The target is a response regulator receiver domain-containing protein from Sphingobacteriaceae.

Target sequence: MEKIIYVVEDNIDISELIIIILKDAGFQVNAAATVDGFYKLLETRMPDLILLDIMLPDGNGVEVCNDLKQKKAFRNVPLILMSAHAKMSVIARECPANDFIAKPFDIFELTDKVNVQLAS

Starting nanobody, numbered sequentially along the chain: QVQLVETGGGLVQPGGSLRLSCAASGFTFDDGWLGWARQVPGKGLEWVSYIRKDGIAYYQSSVKGRFTISRDNAKSTVYLQMNSLKPEDTAVYYCARVKIIRDSDGSSDVQRYWGQGTQVTVSS

A model of the two together, with the target as the first chain:
Amino acid sequence: MEKIIYVVEDNIDISELIIIILKDAGFQVNAAATVDGFYKLLETRMPDLILLDIMLPDGNGVEVCNDLKQKKAFRNVPLILMSAHAKMSVIARECPANDFIAKPFDIFELTDKVNVQLAS
Amino acid sequence: QVQLVETGGGLVQPGGSLRLSCAASGFTFDDGWLGWARQVPGKGLEWVSYIRKDGIAYYQSSVKGRFTISRDNAKSTVYLQMNSLKPEDTAVYYCARVKIIRDSDGSSDVQRYWGQGTQVTVSS
């Protein structure tokens, strides 16, 4: 059974690159460009992993991460935050994300982090 | 019918350079993503580089700084300039077109169109 990854990224080019990388790694991928679109995806199916950008047009990914991780259904769903900002250590103290990826990322860094989280 | 034809492979010594070319036809060249992947002996297919329609490029870490992908939209051609070649770069290199298919329910798929491949051998 293929694992399903939800990707929340408003930049269409970054989103497409992530889709290409993850599909090549054998994952199913659902993508949303907004917080609202992401919550709509959650209404239909639970993902095996969430990739979530911090800066979204209708919200903050750190706040979304905190909200989700308070819910029993999501406590065991790995969540990786994506950030263009250099302050990853500050972000790590403010939310219980499972890992973080700095943008720009190399082609295999994303797949490696996803695989580590799904293996645990 | 999508067609991708690679040229420019060959035998080169470590530290040398090669330039791969990929002539494309059968699709709107300035639409979507193009890239290079390689089949390393004893390993599966691995992506090397992607290039967006506006020329923004992405690389795997092992080739970053040594390889440069570029595209010439007027000539419908994508290039891979390979410098400082290492024996580990020995592979069949494939040019690819990558198209994203998005469903209304948010699901995404990728269609890939491949060339025939060109052999690159880095050996003393």

All structures here are computed, so every effect on binding is a prediction, not a measurement.

The first variant makes R52H in CDR2 and R112W in CDR3 of the starting template, where the arginines form salt bridges with target D13 and D24, respectively. After these edits, predicted affinity is about the same, and the template is kept. H52 hydrogen-bonds to D13 and W112 lies against target K23 and D24, perhaps offsetting the lost bridges. Binder D54 now sits near the like-charged D13.

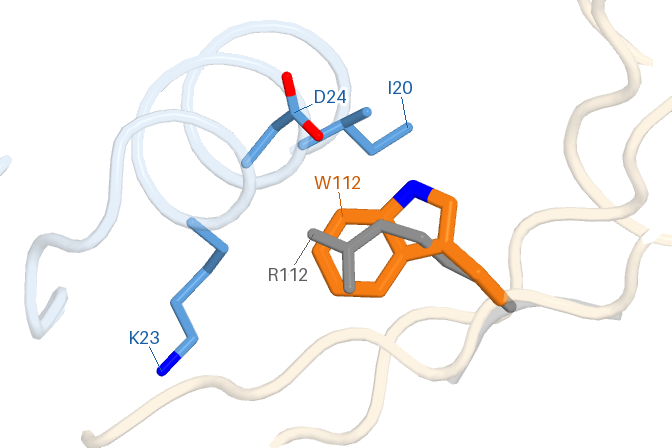
R112W beside target I20, K23 and D24, with the old side chain gray, the new one orange and target residues blue. In every panel, a dashed line is a polar contact in that particular model; only those that persist from model to model count as bonds in the text.

Y59F alters a CDR2 residue that grazes target D106 and I107, while V110N replaces a CDR3 valine resting on target I19, I20 and K23. Introducing the pair decreases predicted affinity. N110 keeps only K23, and F59 brushes only I107. A polar amide probably suits the helix's isoleucines poorly, though Y59F may contribute.

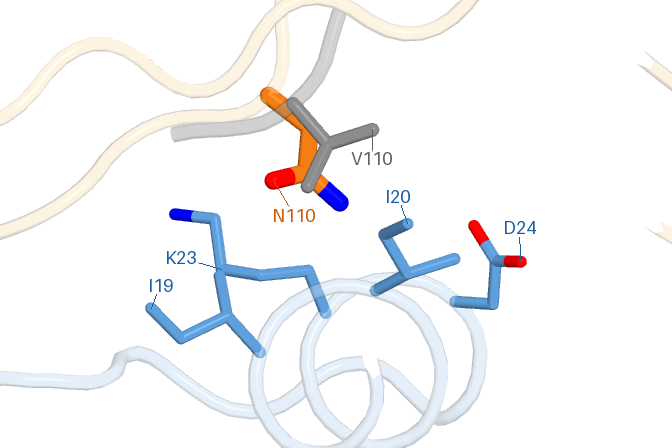
V110N beside target I19, I20, K23 and D24.

In CDR3, S107G changes a residue skimming target V29 and N30, and D109W replaces the salt-bridge partner of target K23. As a result, predicted affinity falls sharply. The binder cannot be placed reliably, so lost charge pairing and a looser loop are only possible explanations.

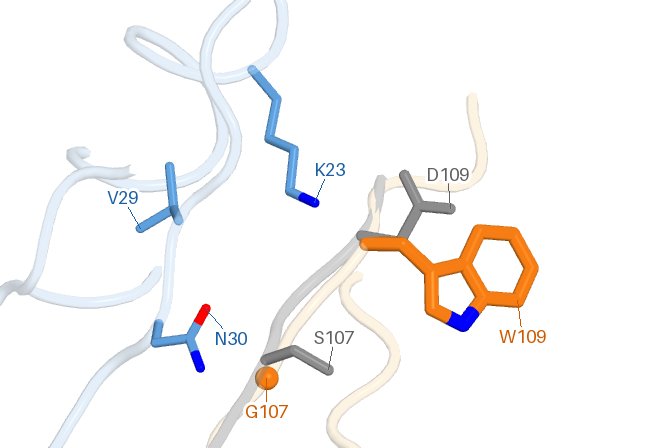
S107G and D109W with target K23, V29 and N30.

Y50K replaces a CDR2 ring lying against target L17, I20 and I107. Alongside it, S108L changes a CDR3 serine that touches target I19 and pairs with the V29 backbone. This binder is predicted to underperform the template badly, and its pose is uncertain. Placing a charge against a hydrophobic patch is one plausible cost.

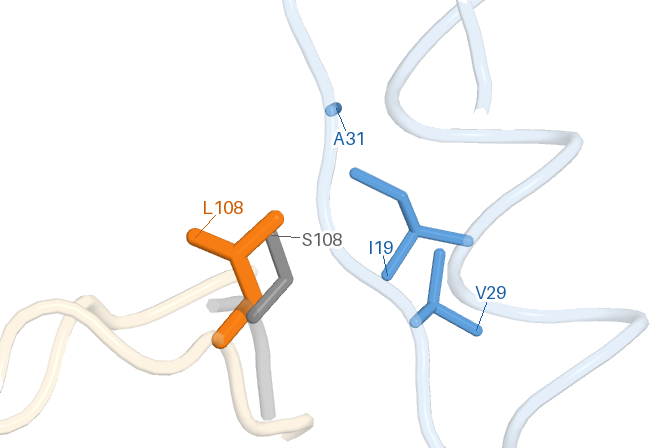
S108L near target I19, V29 and A31.

Y59W enlarges the ring bordering target D106 and I107, and I100F replaces a CDR3 isoleucine seated on target E16, I19 and I20. After both edits, computed affinity is lower. No dependable pose emerges; either larger ring might be hard to accommodate.

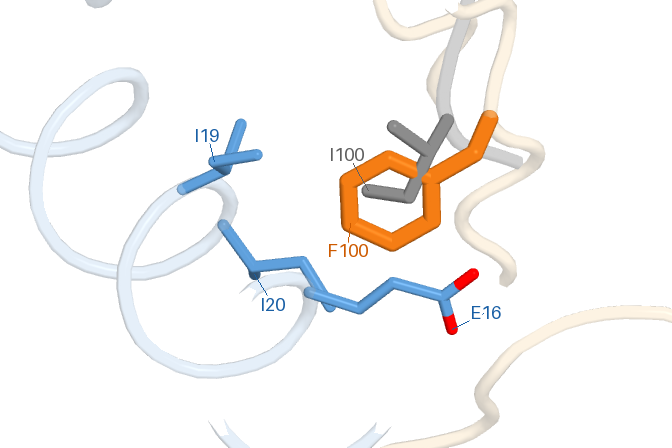
I100F with target E16, I19 and I20.

R52Y replaces the arginine paired with target D13, while I100L moves the branch of the side chain on target E16, I19 and I20. Introducing them greatly decreases predicted affinity. The modelled arrangement is too uncertain to show whether the new ring or the altered branching is responsible.

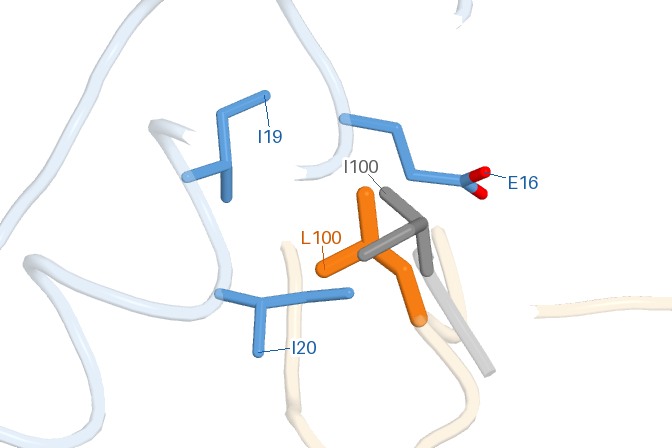
I100L with target E16, I19 and I20.

W33D removes a CDR1 tryptophan that spans target D13, E16, L17 and I20 and hydrogen-bonds to E16. Y50H shrinks the ring on target L17, I20 and I107. As a result, expected affinity drops steeply, with no trustworthy pose. Likely causes are lost hydrophobic coverage and a new carboxylate near the target's acids.

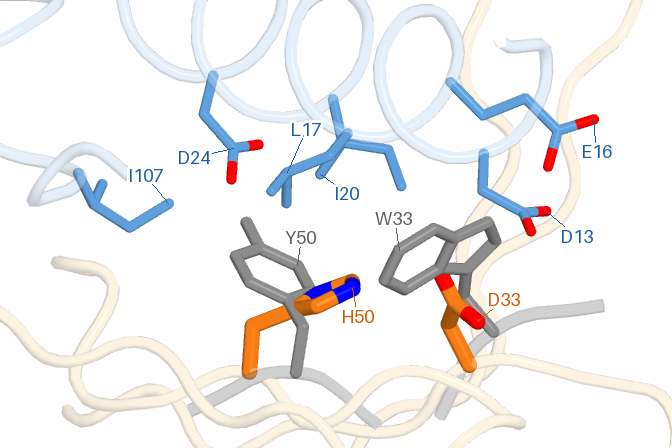
W33D and Y50H with target D13, E16, L17, I20 and I107.

R52S shortens the salt-bridge partner of target D13, and D54S neutralizes a CDR2 residue with no lasting target contact. The binder with both serines is predicted to outbind the template and takes its place. Each serine hydrogen-bonds to D13. These short donors, with less negative charge nearby, may more than repay the lost bridge.

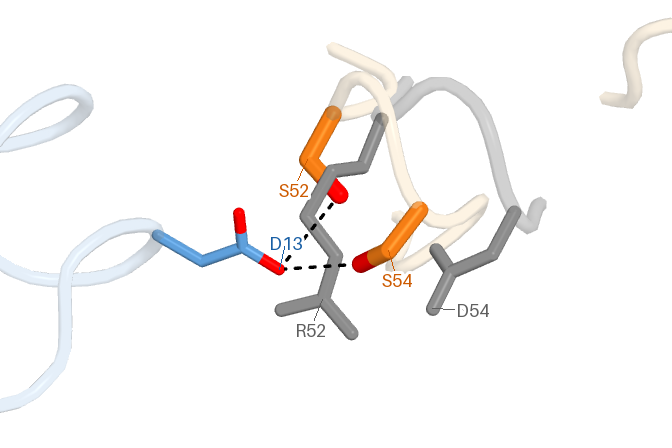
R52S and D54S beside target D13.

S107N alters the light contact with target V29 and N30, and R112K exchanges the cation paired with target D24. After these edits, modelled affinity is essentially the same, and neither is retained. N107 remains peripheral and K112 keeps the salt bridge, suggesting that either cation serves.

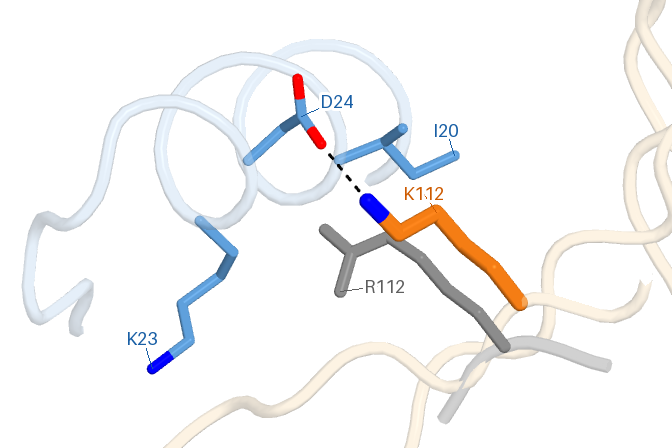
R112K beside target I20, K23 and D24.

In CDR3, R102Y replaces an arginine hydrogen-bonded to target S15, and G106Y adds a ring where glycine pairs with the target A31 backbone. Introducing both increases predicted affinity, and this variant becomes the template. Y102 lies against target E16 and hydrogen-bonds to it. Y106 keeps the backbone pairing, covers target N30, A32, G37 and L41, and hydrogen-bonds to the G37 backbone. The added surface probably outweighs the loss of contacts from binder I100 and S108 to target I19, and of S108's backbone pairing with target V29.

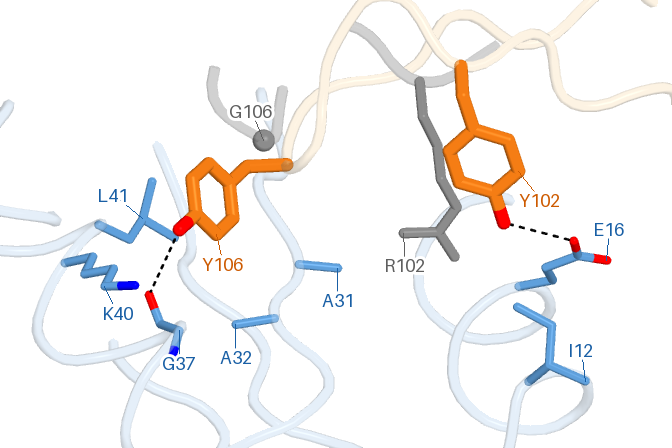
G106Y and R102Y with target E16, A31, A32, G37 and L41.

Y58D replaces a CDR2 ring touching target L17, and Y106Q replaces the ring covering target N30, A32, G37 and L41. As a result, computed affinity decreases greatly. D58 still meets L17, but Q106 keeps only L41 and the backbone pairing, and binder K53 loses its salt bridge to target E16. Reduced coverage and an acid beside leucine may both matter.

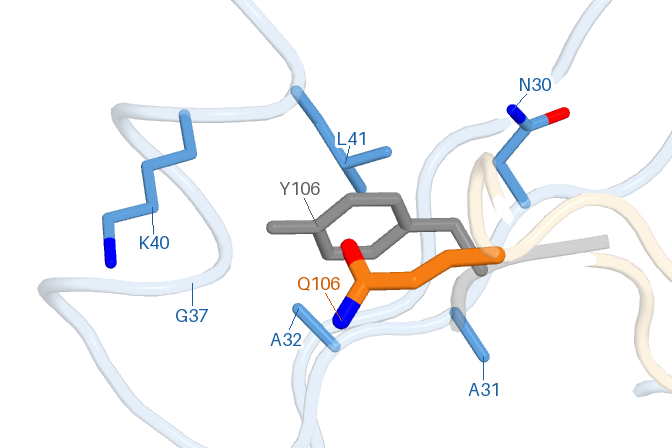
Y106Q with target N30, A31, A32, G37 and L41.

I56S and A57G trim CDR2, where I56 grazes target D13 and A57 has no persistent contact. This binder is expected to outbind the template, and both edits carry forward. The contacts are essentially unchanged and do not explain the gain.

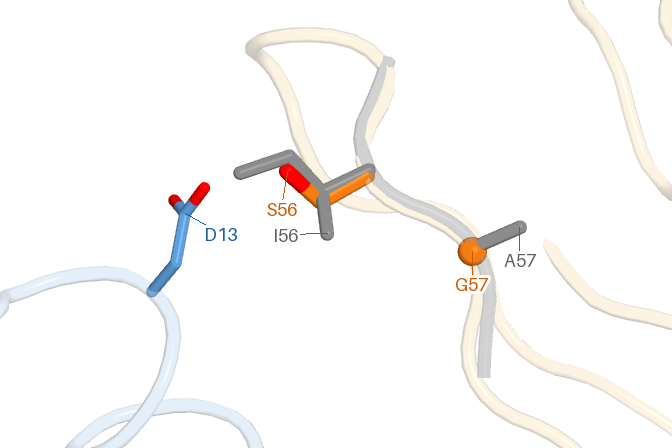
I56S and A57G near target D13.

Y106V removes the ring on target N30, A32, G37 and L41, while S108E changes a residue whose backbone hydrogen-bonds to target K23. After these edits, predicted affinity is far lower. Neither new residue holds a contact, and binder S52 loses its hydrogen bond to target D13. This stretch of CDR3 appears to disengage, through either edit or both.

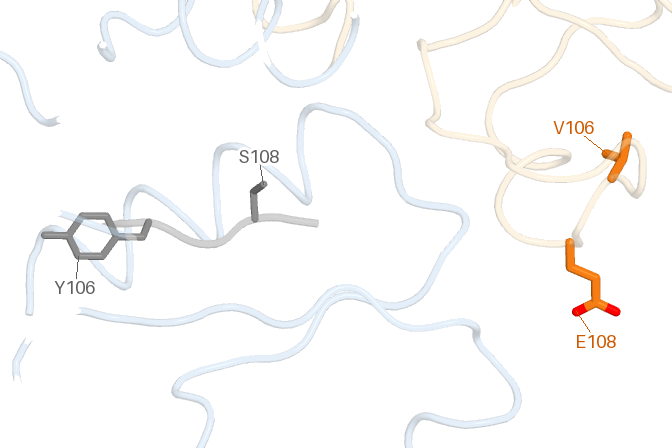
Y106V and S108E, with the old binder overlaid on the new pose and no target residue near enough to draw.

Y58F and S108A each remove a hydroxyl, from residues contacting target L17 and K23, respectively. Introducing them leaves predicted affinity about unchanged, and the template stays. F58 still rests on L17, while A108 gives up the K23 bond and touches target I19. The ring at 58 seems to matter more than its hydroxyl.

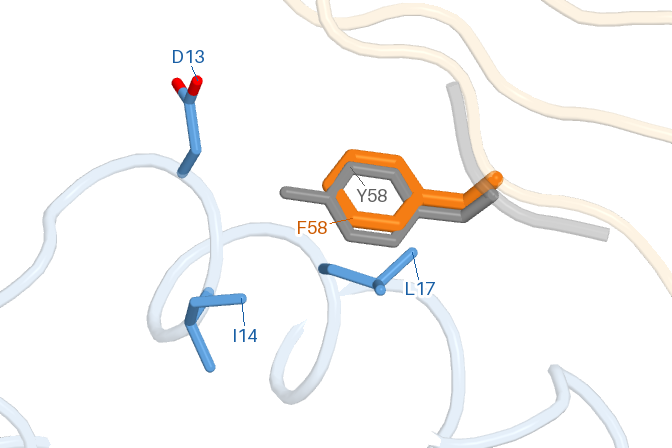
Y58F beside target D13, I14 and L17.

Y59V changes a residue now paired with the target I107 backbone, and Y106T shortens the side chain over target N30, A32, G37 and L41. As a result, modelled affinity falls a long way. V59 only brushes I107, T106 only skims N30 and L41, and binder K53 loses its bridge to target E16. Both positions lose their backbone pairing, which these short, branched residues may support poorly.

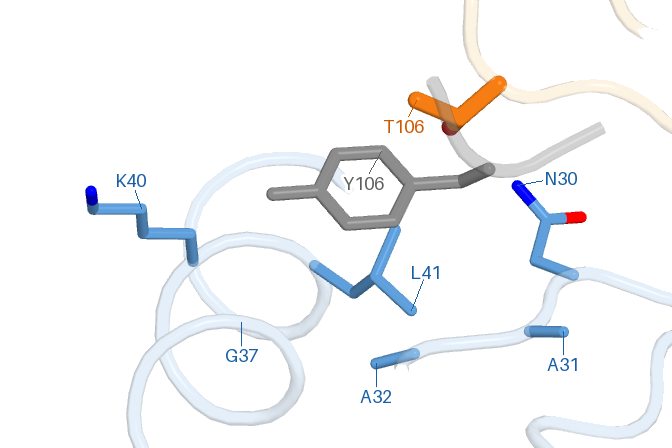
Y106T with target N30, A31, A32, G37 and L41.

Y50W enlarges the ring on target L17, I20 and I107, and Y106W the ring on target N30, A32, G37 and L41. The binder with both is predicted to underperform the template by a wide margin. W50 keeps its partners, but W106 shifts to target N30 and R45 and loses the A31 pairing, while binder Y102 stops packing against target E16. Tryptophan may be too large at 106, although Y50W could share the blame.

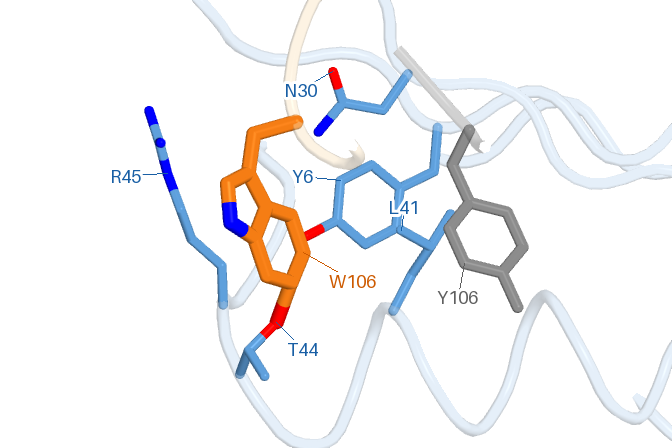
Y106W near target N30, L41 and R45, with the old binder overlaid on the new pose.

The best design carries R52S, D54S, I56S, A57G, R102Y and G106Y. Its interface is confidently modelled, and it is predicted to bind far better than the starting nanobody.

Final sequence: QVQLVETGGGLVQPGGSLRLSCAASGFTFDDGWLGWARQVPGKGLEWVSYISKSGSGYYQSSVKGRFTISRDNAKSTVYLQMNSLKPEDTAVYYCARVKIIYDSDYSSDVQRYWGQGTQVTVSS

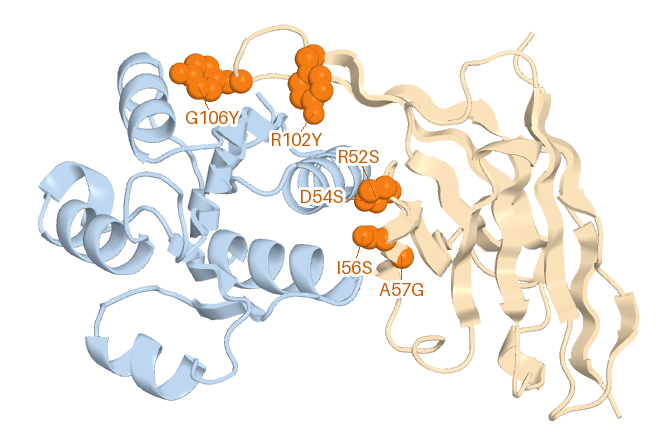
The final complex, with the target pale blue, the binder pale orange and the changed side chains as orange spheres.

The predictions favor a binder that covers the target's helical L17 and I20 with aromatic and aliphatic side chains, here W33, Y50, Y58, V98 and I100. Around this patch, they favor polar partners for the target's charges: serines at binder 52 and 54 for D13, binder K53 and Y102 for E16, binder D109 for K23, and arginine or lysine at binder 112 for D24, though tryptophan also appears tolerated there. Binder Y106 extends the interface across the target's strand at A31 and helix at L41, and small residues at binder 56 and 57 are favored together.

Because the edits come in pairs, individual cautions remain inferences. The predictions argue against charges on the hydrophobic patch, a polar residue at binder 110, reshaping binder I100 or Y59, bulky residues at binder 108 or 109, and exchanging binder Y106 for either a smaller side chain or tryptophan.